The target was a stress-response A/B barrel domain-containing protein from Actinomycetes.

Target sequence (residues cited without a prefix): MTVHMGMLTLVETSTLADRESIRDGLEALVGVVPGLEKADVHFDLGLKDGNAALVFAMTFDSEESWRGYGAHPAHVAVIQERIAPVLASKSFVQIDGPLA

Starting antibody Fv (heavy chain H: and light chain L:, each numbered sequentially): VH: EVQLVESGGGLVQPGGSLRLSCAASGFADTTLFDHWVRQAPGKGLEWVAVIDRVMDETAYADSVKGRFTISADTSKNTAYLQMNSLRAEDTAVYYCARAEPSLDYTLAYWGQGTLVTVSS VL: DIQMTQSPSSLSASVGDRVTITCRASQDVSKYNAWYQQKPGKAPKLLIYSADKRPSGVPSRFSGSGSGTDFTLTISSLQPEDFATYYCQQLFWVPYTFGQGTKVEIK

This is the structural model for those sequences.
């Protein structure tokens, strides 16, 4: 299993609704994107200034499934419509899964 | 009036390298997916690579994987294709193309192409 | 990789004829099919997206149909300017493969 994890920092003008839209979009990809087993999306608690706004972990049955996910049309729509308008910065890692 | 202009093609020996550029103008900031598509002389279209300029996700055709690298410079509205370890079968016209969100991310915009010739 | 197989490889037709070109995917690609027209020396032009939708500016004589593995491009009344090569593409899963092309020649 391959887990693709990311932290997204959003622009100052972003709202809770923007974070919810991103979460809902990413979660909805399960059952649509081949080999995507699980989508875990969580919002930052706000305990420290400068933290990212949210973290996601997308769990795939294989590295091949992850390589197809990036340009899958459903994922492309989430990026274009929900993430791009509010994204300030990002950081990613791919690790062996599953997460516990 | 949107425009894509490729540059950087030319004659190169096998094993050599070239970097192609695709300069975009007139596009809304919402067009975020750039593709490279090539066409060998007298042959059909072959998809080569894509980049998402938001999440930096890339994908490649198997024929170029490990040898070609797609990248983008958002501040210059330019995509690049770094081509290393070139082979004779890489000889083609290279088009850049851009996906249109309102057309379900199909390749609505194309440049006129730049010729790469790999010959000893 | 998903293979896209076009048929026929070439055809010859008269102005006014109905022309049909087919494309078969080696796997289910849902509606993620596009068709392109290419004239000699020019870049491809998008004709059909999402299997059956036509961008503005594309003449209504062009139509697409299909879903899953079987897709069709139809030109209802061939015009002299429709002399070109036509390509199908799947956009479901990388690599985003094209068909081998269909050359349409005017008699």
């Amino acid at each position: 299993m391959t887990v693709h994890m990311g932290m997204l920092t959003l622009v100052e003008t972003s709202t809770l609704a923007d974070r919810e839209s991103i979460r809902d979009g990413l979660e909805a990809l399960v059952g649509v994107v081949p080999g995507l087993e699980k989508a875990d999306v969580h919002f930052d608690l706000g305990l420290k200034d400068g933290n990212a706004a949210l973290v996601f972990a997308m769990t795939f049955d294989s590295e091949e499934s992850w390589r197809g996910y990036g340009a899958h049309p459903a994922h492309v729509a989430v990026i274009q419509e929900r993430i791009a308008p509010v994204l300030a910065s990002k950081s990613f890692v791919q690790i062996d899964g599953p997460l516990a | 009036e949107v425009q894509l202009v490729e540059s950087g093609g030319g004659l190169v020996q096998p094993g050599g390298s070239l970097r192609l550029s695709c300069a975009a103008s007139g596009f809304a900031d919402t067009t975020l997916f750039d593709h490279w598509v090539r066409q060998a002389p007298g042959k059909g279209l072959e998809w080569v690579a894509v980049i998402d300029r938001v999440m930096d996700e890339t994908a490649y055709a198997d024929s170029v994987k490990g040898r070609f690298t797609i990248s983008a410079d958002t501040s210059k509205n330019t995509a690049y294709l770094q081509m290393n370890s070139l082979r004779a079968e890489d000889t083609a016209v290279y088009y850049c193309a851009r996906a249109e969100p309102s057309l379900d991310y199909t390749l609505a915009y194309w440049g006129q192409g730049t010729l790469v010739t790999v010959s000893s | 990789d998903i293979q896209m197989t076009q048929s026929p490889s070439s055809l010859s037709a008269s102005v006014g004829d109905r022309v049909t070109i087919t494309c078969r995917a080696s796997q289910d690609v849902s509606k993620y099919n596009a068709w392109y027209q290419q004239k000699p020396g020019k870049a491809p032009k998008l004709l059909i997206y999402s299997a059956d939708k036509r961008p503005s500016g594309v003449p209504s004589r062009f139509s697409g149909s299909g879903s899953g593995t079987d897709f069709t491009l139809t030109i209802s009344s061939l015009q002299p300017e429709d002399f070109a090569t036509y390509y199908c593409q799947q956009l479901f899963w990388v690599p985003y493969t094209f068909g081998q092309g269909t050359k349409v020649e005017i008699k």

All structures and binding effects described here were predicted by computation, not measured in a laboratory.

## Mutant 1: L:L91Y

L:L91Y replaced a CDR-L3 leucine that only grazed P73, on a target helix. This binder was predicted to bind more tightly than the starting design and became the reference. The tyrosine packed against P73, although H:E57 lost its packing on G70 and L:Y96 its packing on A71. Aromatic rings stack well on proline, which probably explains the gain.

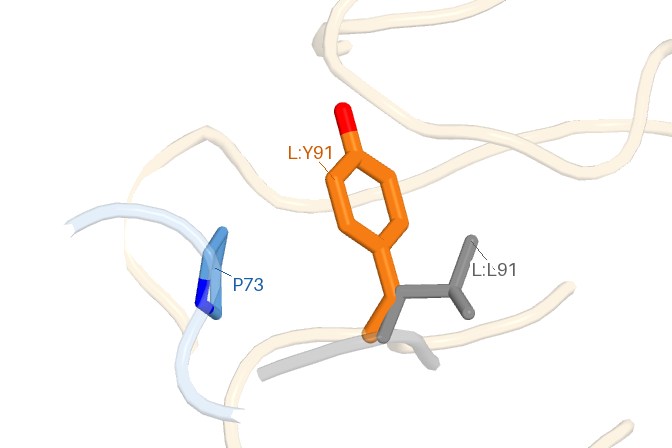
L:L91Y beside P73, with the old side chain gray, the new one orange and the target's residues blue, as in all the close-ups. Throughout, dashed lines are the polar contacts of just the one model drawn; the description keeps to bonds found in a majority of the models.

## Mutant 2: H:D56Q

H:D56Q removed the charge from a CDR-H2 aspartate that formed a salt bridge with K90, on a target strand. Predicted recognition of the target was poorer than in the reference, and the edit was dropped. Glutamine made no lasting contact, suggesting that a neutral amide could not replace the carboxylate's attraction to lysine.

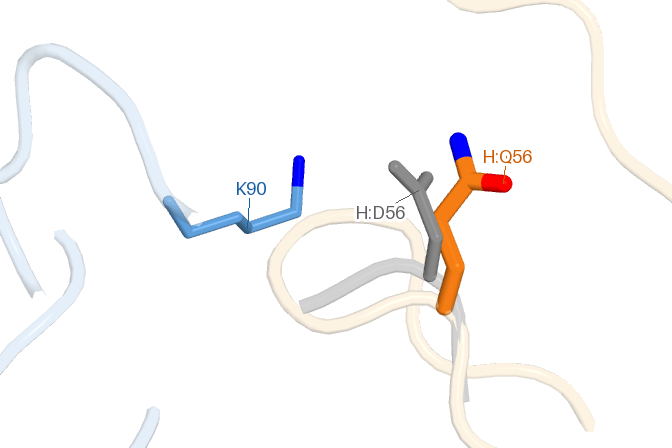
H:D56Q with target residue K90.

## Mutant 3: H:E57Q

H:E57Q neutralized the next residue, which hydrogen-bonded to the target's H4 in the reference. The modelled binder held the target about as firmly, so the reference stood. Glutamine only brushed H4, G70 and H75. Unlike the neighboring salt bridge, the hydrogen bond apparently contributed little.

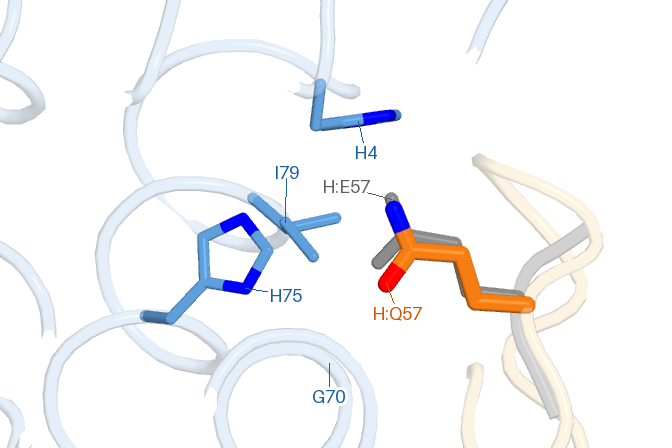
H:E57Q with target residues H4, G70, H75 and I79.

## Mutant 4: L:Y32V

L:Y32V shortened a CDR-L1 residue that packed on P73. The edit seemed to leave predicted complex formation unaffected and was not kept. Valine still packed on P73, while nearby contacts were reshuffled. A small nonpolar group was apparently enough on this side of the proline.

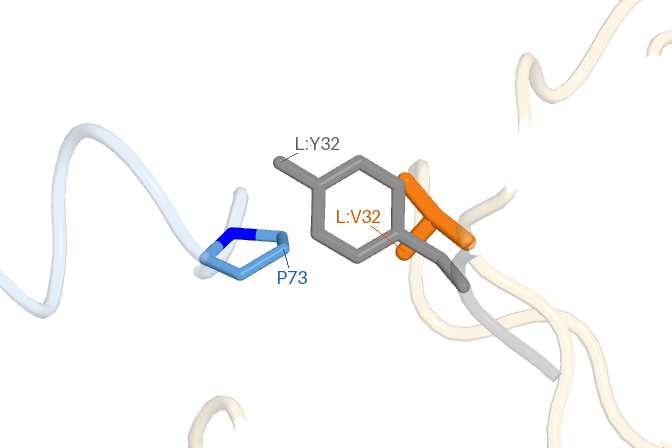
L:Y32V with target residue P73.

## Mutant 5: H:P101K

H:P101K put lysine in place of a CDR-H3 proline that rested on Q80. Predicted binding improved, and this mutant became the reference. The lysine packed on E81, the backbone of H:L32 gained a hydrogen bond to Q80, and L:V94 came to rest on A71. A positive charge near glutamate may have helped, although no salt bridge appeared; removing the rigid proline may also have let the loop settle.

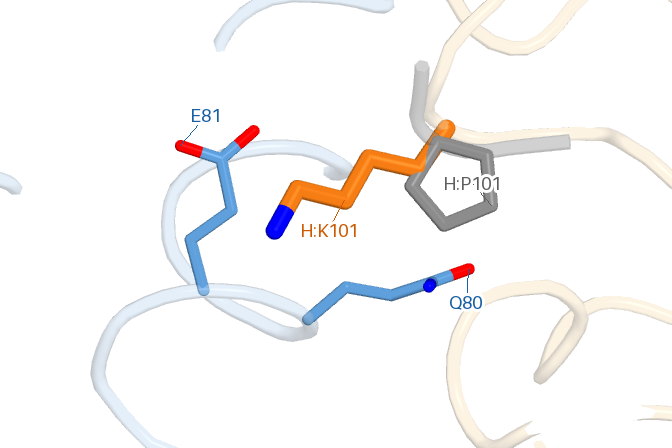
H:P101K with target residues Q80 and E81.

## Mutant 6: L:F92S

L:F92S removed a CDR-L3 ring that lay against the target loop residues P34 and H72. The binder was predicted to bind more tightly, and the edit was carried forward. Serine made only glancing contact with H72 and P73, but L:V94 gained a backbone-to-backbone hydrogen bond with G68. Losing bulk probably let CDR-L3 seat better, so an edit can pay off through its neighbors.

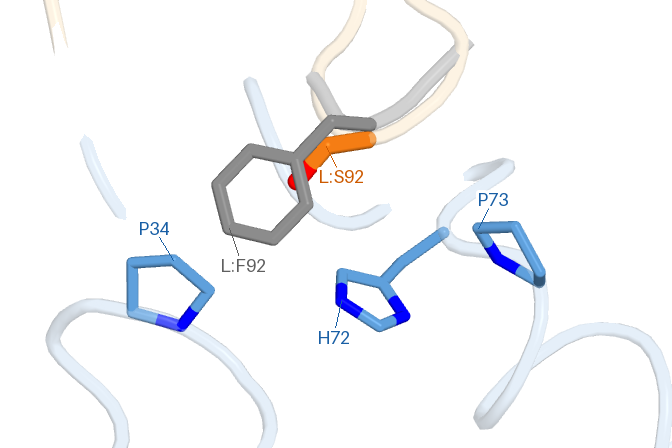
L:F92S with target residues P34, H72 and P73.

## Mutant 7: L:Y91V

L:Y91V exchanged the tyrosine packed on P73 for a short, branched side chain. Computed recognition was far poorer than in the reference, which was retained. Valine scarcely reached P73, and the heavy-chain contacts around Q80 were rearranged. Since both leucine and valine fell short of the proline, tyrosine's reach and flat face were the likely advantage.

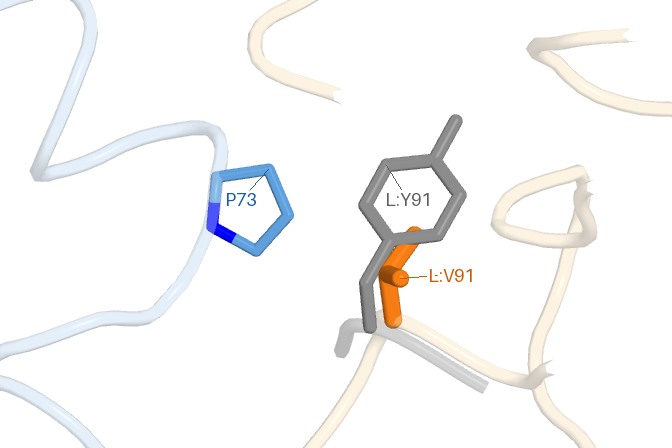
L:Y91V with target residue P73.

## Mutant 8: H:Y105F

H:Y105F deleted the hydroxyl from a CDR-H3 tyrosine that lay along V76, A77, Q80 and E81 and hydrogen-bonded to E81. The modelled binder held the target less firmly, and the edit was discarded. Phenylalanine kept the packing on V76, A77 and Q80 but lost contact with E81, while H:F33 slipped off Q80. The comparison pointed to the hydroxyl's hydrogen bond as a real contributor.

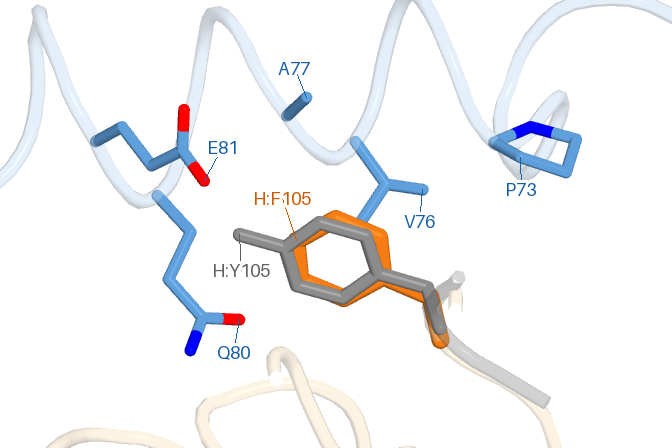
H:Y105F with target residues P73, V76, A77, Q80 and E81.

## Mutant 9: L:Y32R

L:Y32R introduced a long, charged side chain where tyrosine now packed on both H72 and P73. The edit seemed to strongly disfavor predicted complex formation and was not adopted. The mutant could not be placed on the target with confidence, so its contacts offered no explanation. Given that valine had been tolerated, this largely nonpolar spot may have been unable to accommodate a charge.

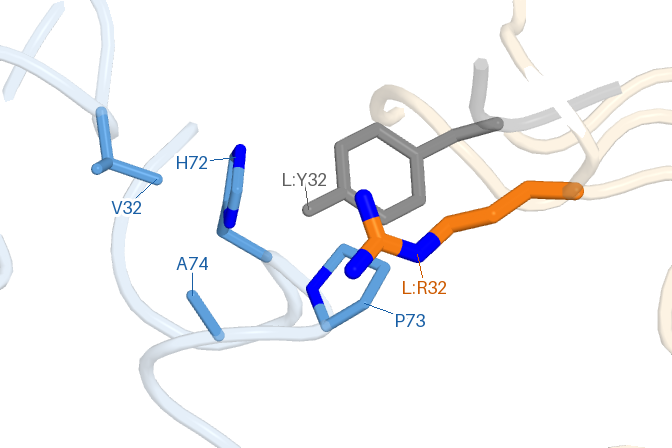
L:Y32R with target residues V32, H72, P73 and A74.

## Mutant 10: L:S92R

L:S92R enlarged the serine that lightly touched H72 and P73. Predicted binding deteriorated, and serine stayed. Arginine packed on P34, as phenylalanine once had, and H:K65 came near the like-charged R67. That repulsion may have contributed, but both large residues fared worse than serine, suggesting that this position favored a small one.

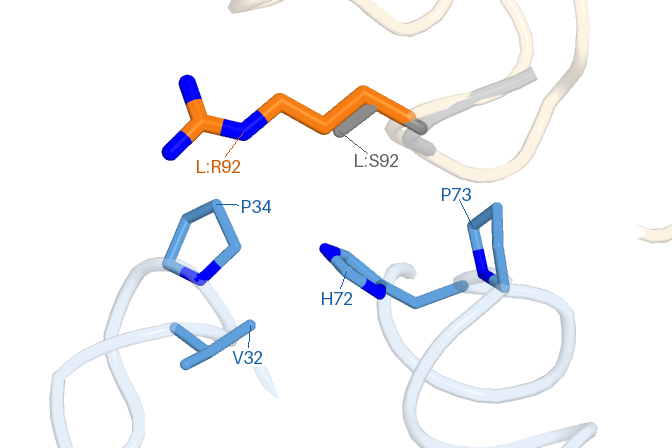
L:S92R with target residues V32, P34, H72 and P73.

## Mutant 11: L:V94T

L:V94T added polarity to a CDR-L3 residue that packed on G68 and A71 and shared a backbone hydrogen bond with G68. The binder was predicted to bind much like the reference, which remained in place. Threonine preserved the backbone bond and the A71 packing, and added hydrogen bonds to the backbone of R67 and G68. These may merely have repaid the cost of stripping water from the hydroxyl.

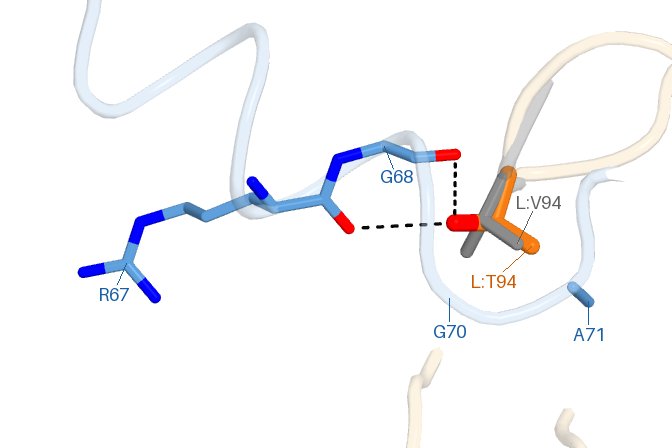
L:V94T with target residues R67, G68, G70 and A71.

## Mutant 12: L:W93L

L:W93L trimmed a CDR-L3 tryptophan that spread over P34, E64, S65 and G68. Predicted recognition improved, and this mutant became the reference. Leucine kept only P34 and G68, and H:L32 lost its packing on Q80. These losses did not explain the gain; possibly the smaller side chain fitted with less strain or buried less of the polar E64 and S65.

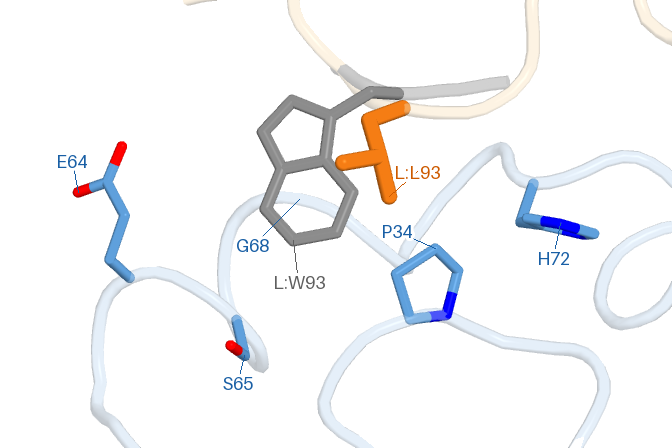
L:W93L with target residues P34, E64, S65, G68 and H72.

## Mutant 13: H:L32F

H:L32F enlarged a CDR-H1 residue that engaged Q80 through a backbone hydrogen bond. The modelled binder held the target just as firmly, and the edit was left out. Phenylalanine retained the bond and added packing on Q80 and A84. The extra contact apparently counted for little, and either side chain could support the backbone interaction.

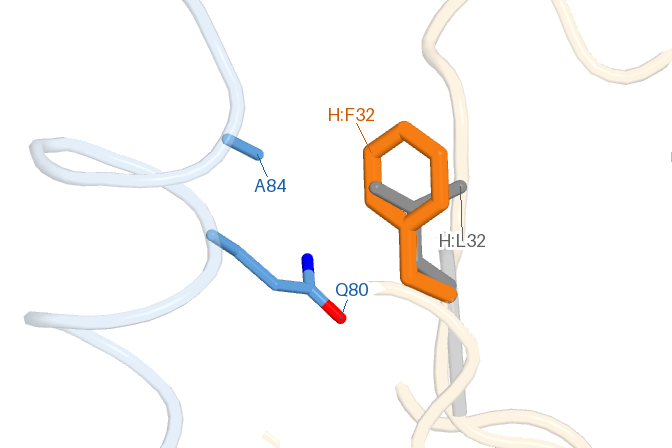
H:L32F with target residues Q80 and A84.

## Mutant 14: H:E57S

H:E57S shortened a glutamate that by now only skimmed the target's H4 and F92. The edit seemed to leave predicted complex formation unchanged, so glutamate stayed. Serine had no persistent contact, while H:V54 gained a backbone hydrogen bond to K90. With glutamine also tolerated, this position appeared to be peripheral.

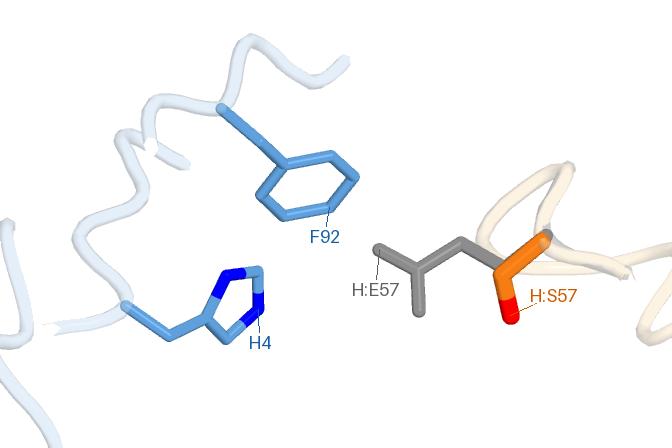
H:E57S with target residues H4 and F92.

## Mutant 15: H:M55F

H:M55F placed a ring where a CDR-H2 methionine packed among I79, I83 and F92, between the target's helix and sheet. Predicted binding remained comparable, and the reference stood. Phenylalanine kept those contacts, reached L87 and K90, and formed a backbone hydrogen bond to K90, but H:D56 lost its salt bridge. The added contacts and the lost ion pair plausibly cancelled out.

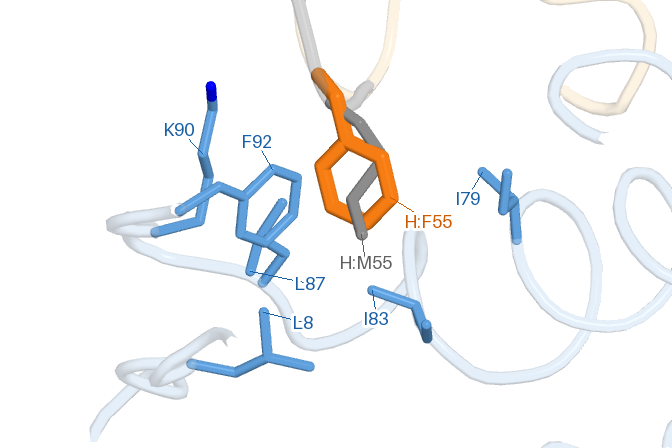
H:M55F with target residues L8, I79, I83, L87, K90 and F92.

## Mutant 16: L:V94Y

L:V94Y put a large aromatic in place of the valine that sat on G68 and A71 and bonded to the G68 backbone. The binder was predicted to bind far more loosely, and the edit was rejected. Tyrosine kept that bond and packed on G70 and A71, but hydrogen bonds were lost from L:Y96 to the A71 backbone and from the H:L32 backbone to Q80. Because valine-sized threonine had been tolerated, the ring's bulk probably shifted the binder out of position.

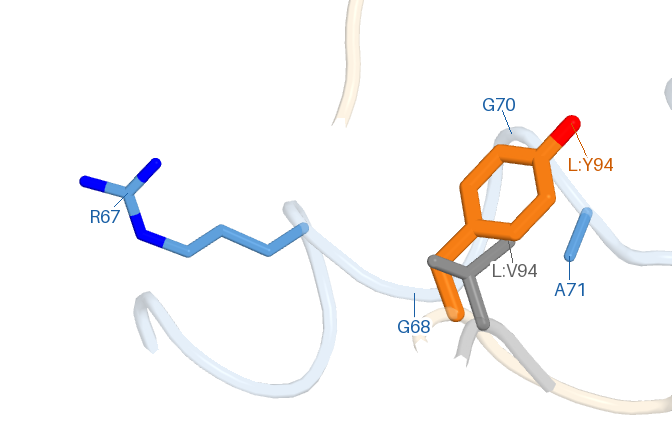
L:V94Y with target residues R67, G68, G70 and A71.

## What the target favored

The best design was mutant 12, which carried L:L91Y + H:P101K + L:F92S + L:W93L. It was predicted to bind far better than the starting design, with a confidently modelled interface.

Final sequence: VH: EVQLVESGGGLVQPGGSLRLSCAASGFADTTLFDHWVRQAPGKGLEWVAVIDRVMDETAYADSVKGRFTISADTSKNTAYLQMNSLRAEDTAVYYCARAEKSLDYTLAYWGQGTLVTVSS VL: DIQMTQSPSSLSASVGDRVTITCRASQDVSKYNAWYQQKPGKAPKLLIYSADKRPSGVPSRFSGSGSGTDFTLTISSLQPEDFATYYCQQYSLVPYTFGQGTKVEIK

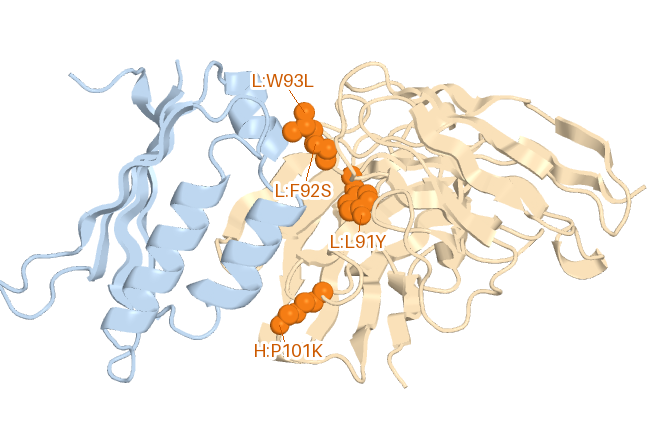
The whole final complex, with the target pale blue, the binder pale orange and the side chains that differ from the start shown as orange spheres.

On the light chain, the predictions favored an aromatic residue at L:91 to cover P73, supported by tyrosine or valine at L:32. The following stretch of CDR-L3 did best with modest side chains: serine at L:92, leucine at L:93 against P34 and G68, and valine or threonine at L:94. In that arrangement, L:V94 and L:Y96 hydrogen-bonded to the target backbone at G68 and A71.

On the heavy chain, the predictions favored lysine at H:101 and tyrosine's hydroxyl at H:105, both facing E81, and aspartate at H:56 opposite K90. Methionine or phenylalanine at H:55 suited the hydrophobic patch of I79, I83 and F92. H:F33 and H:V54 added helix packing and the CDR-H1 backbone bonded to Q80, while the side chains at H:32 and H:57 tolerated the edits tried.

The predictions argued most strongly against valine at L:91, arginine at L:32 and tyrosine at L:94, and also against bulk at L:92 or L:93, neutralizing H:D56 and removing the H:Y105 hydroxyl. Overall, they favored a close fit and well-matched polar partners over simply adding contact.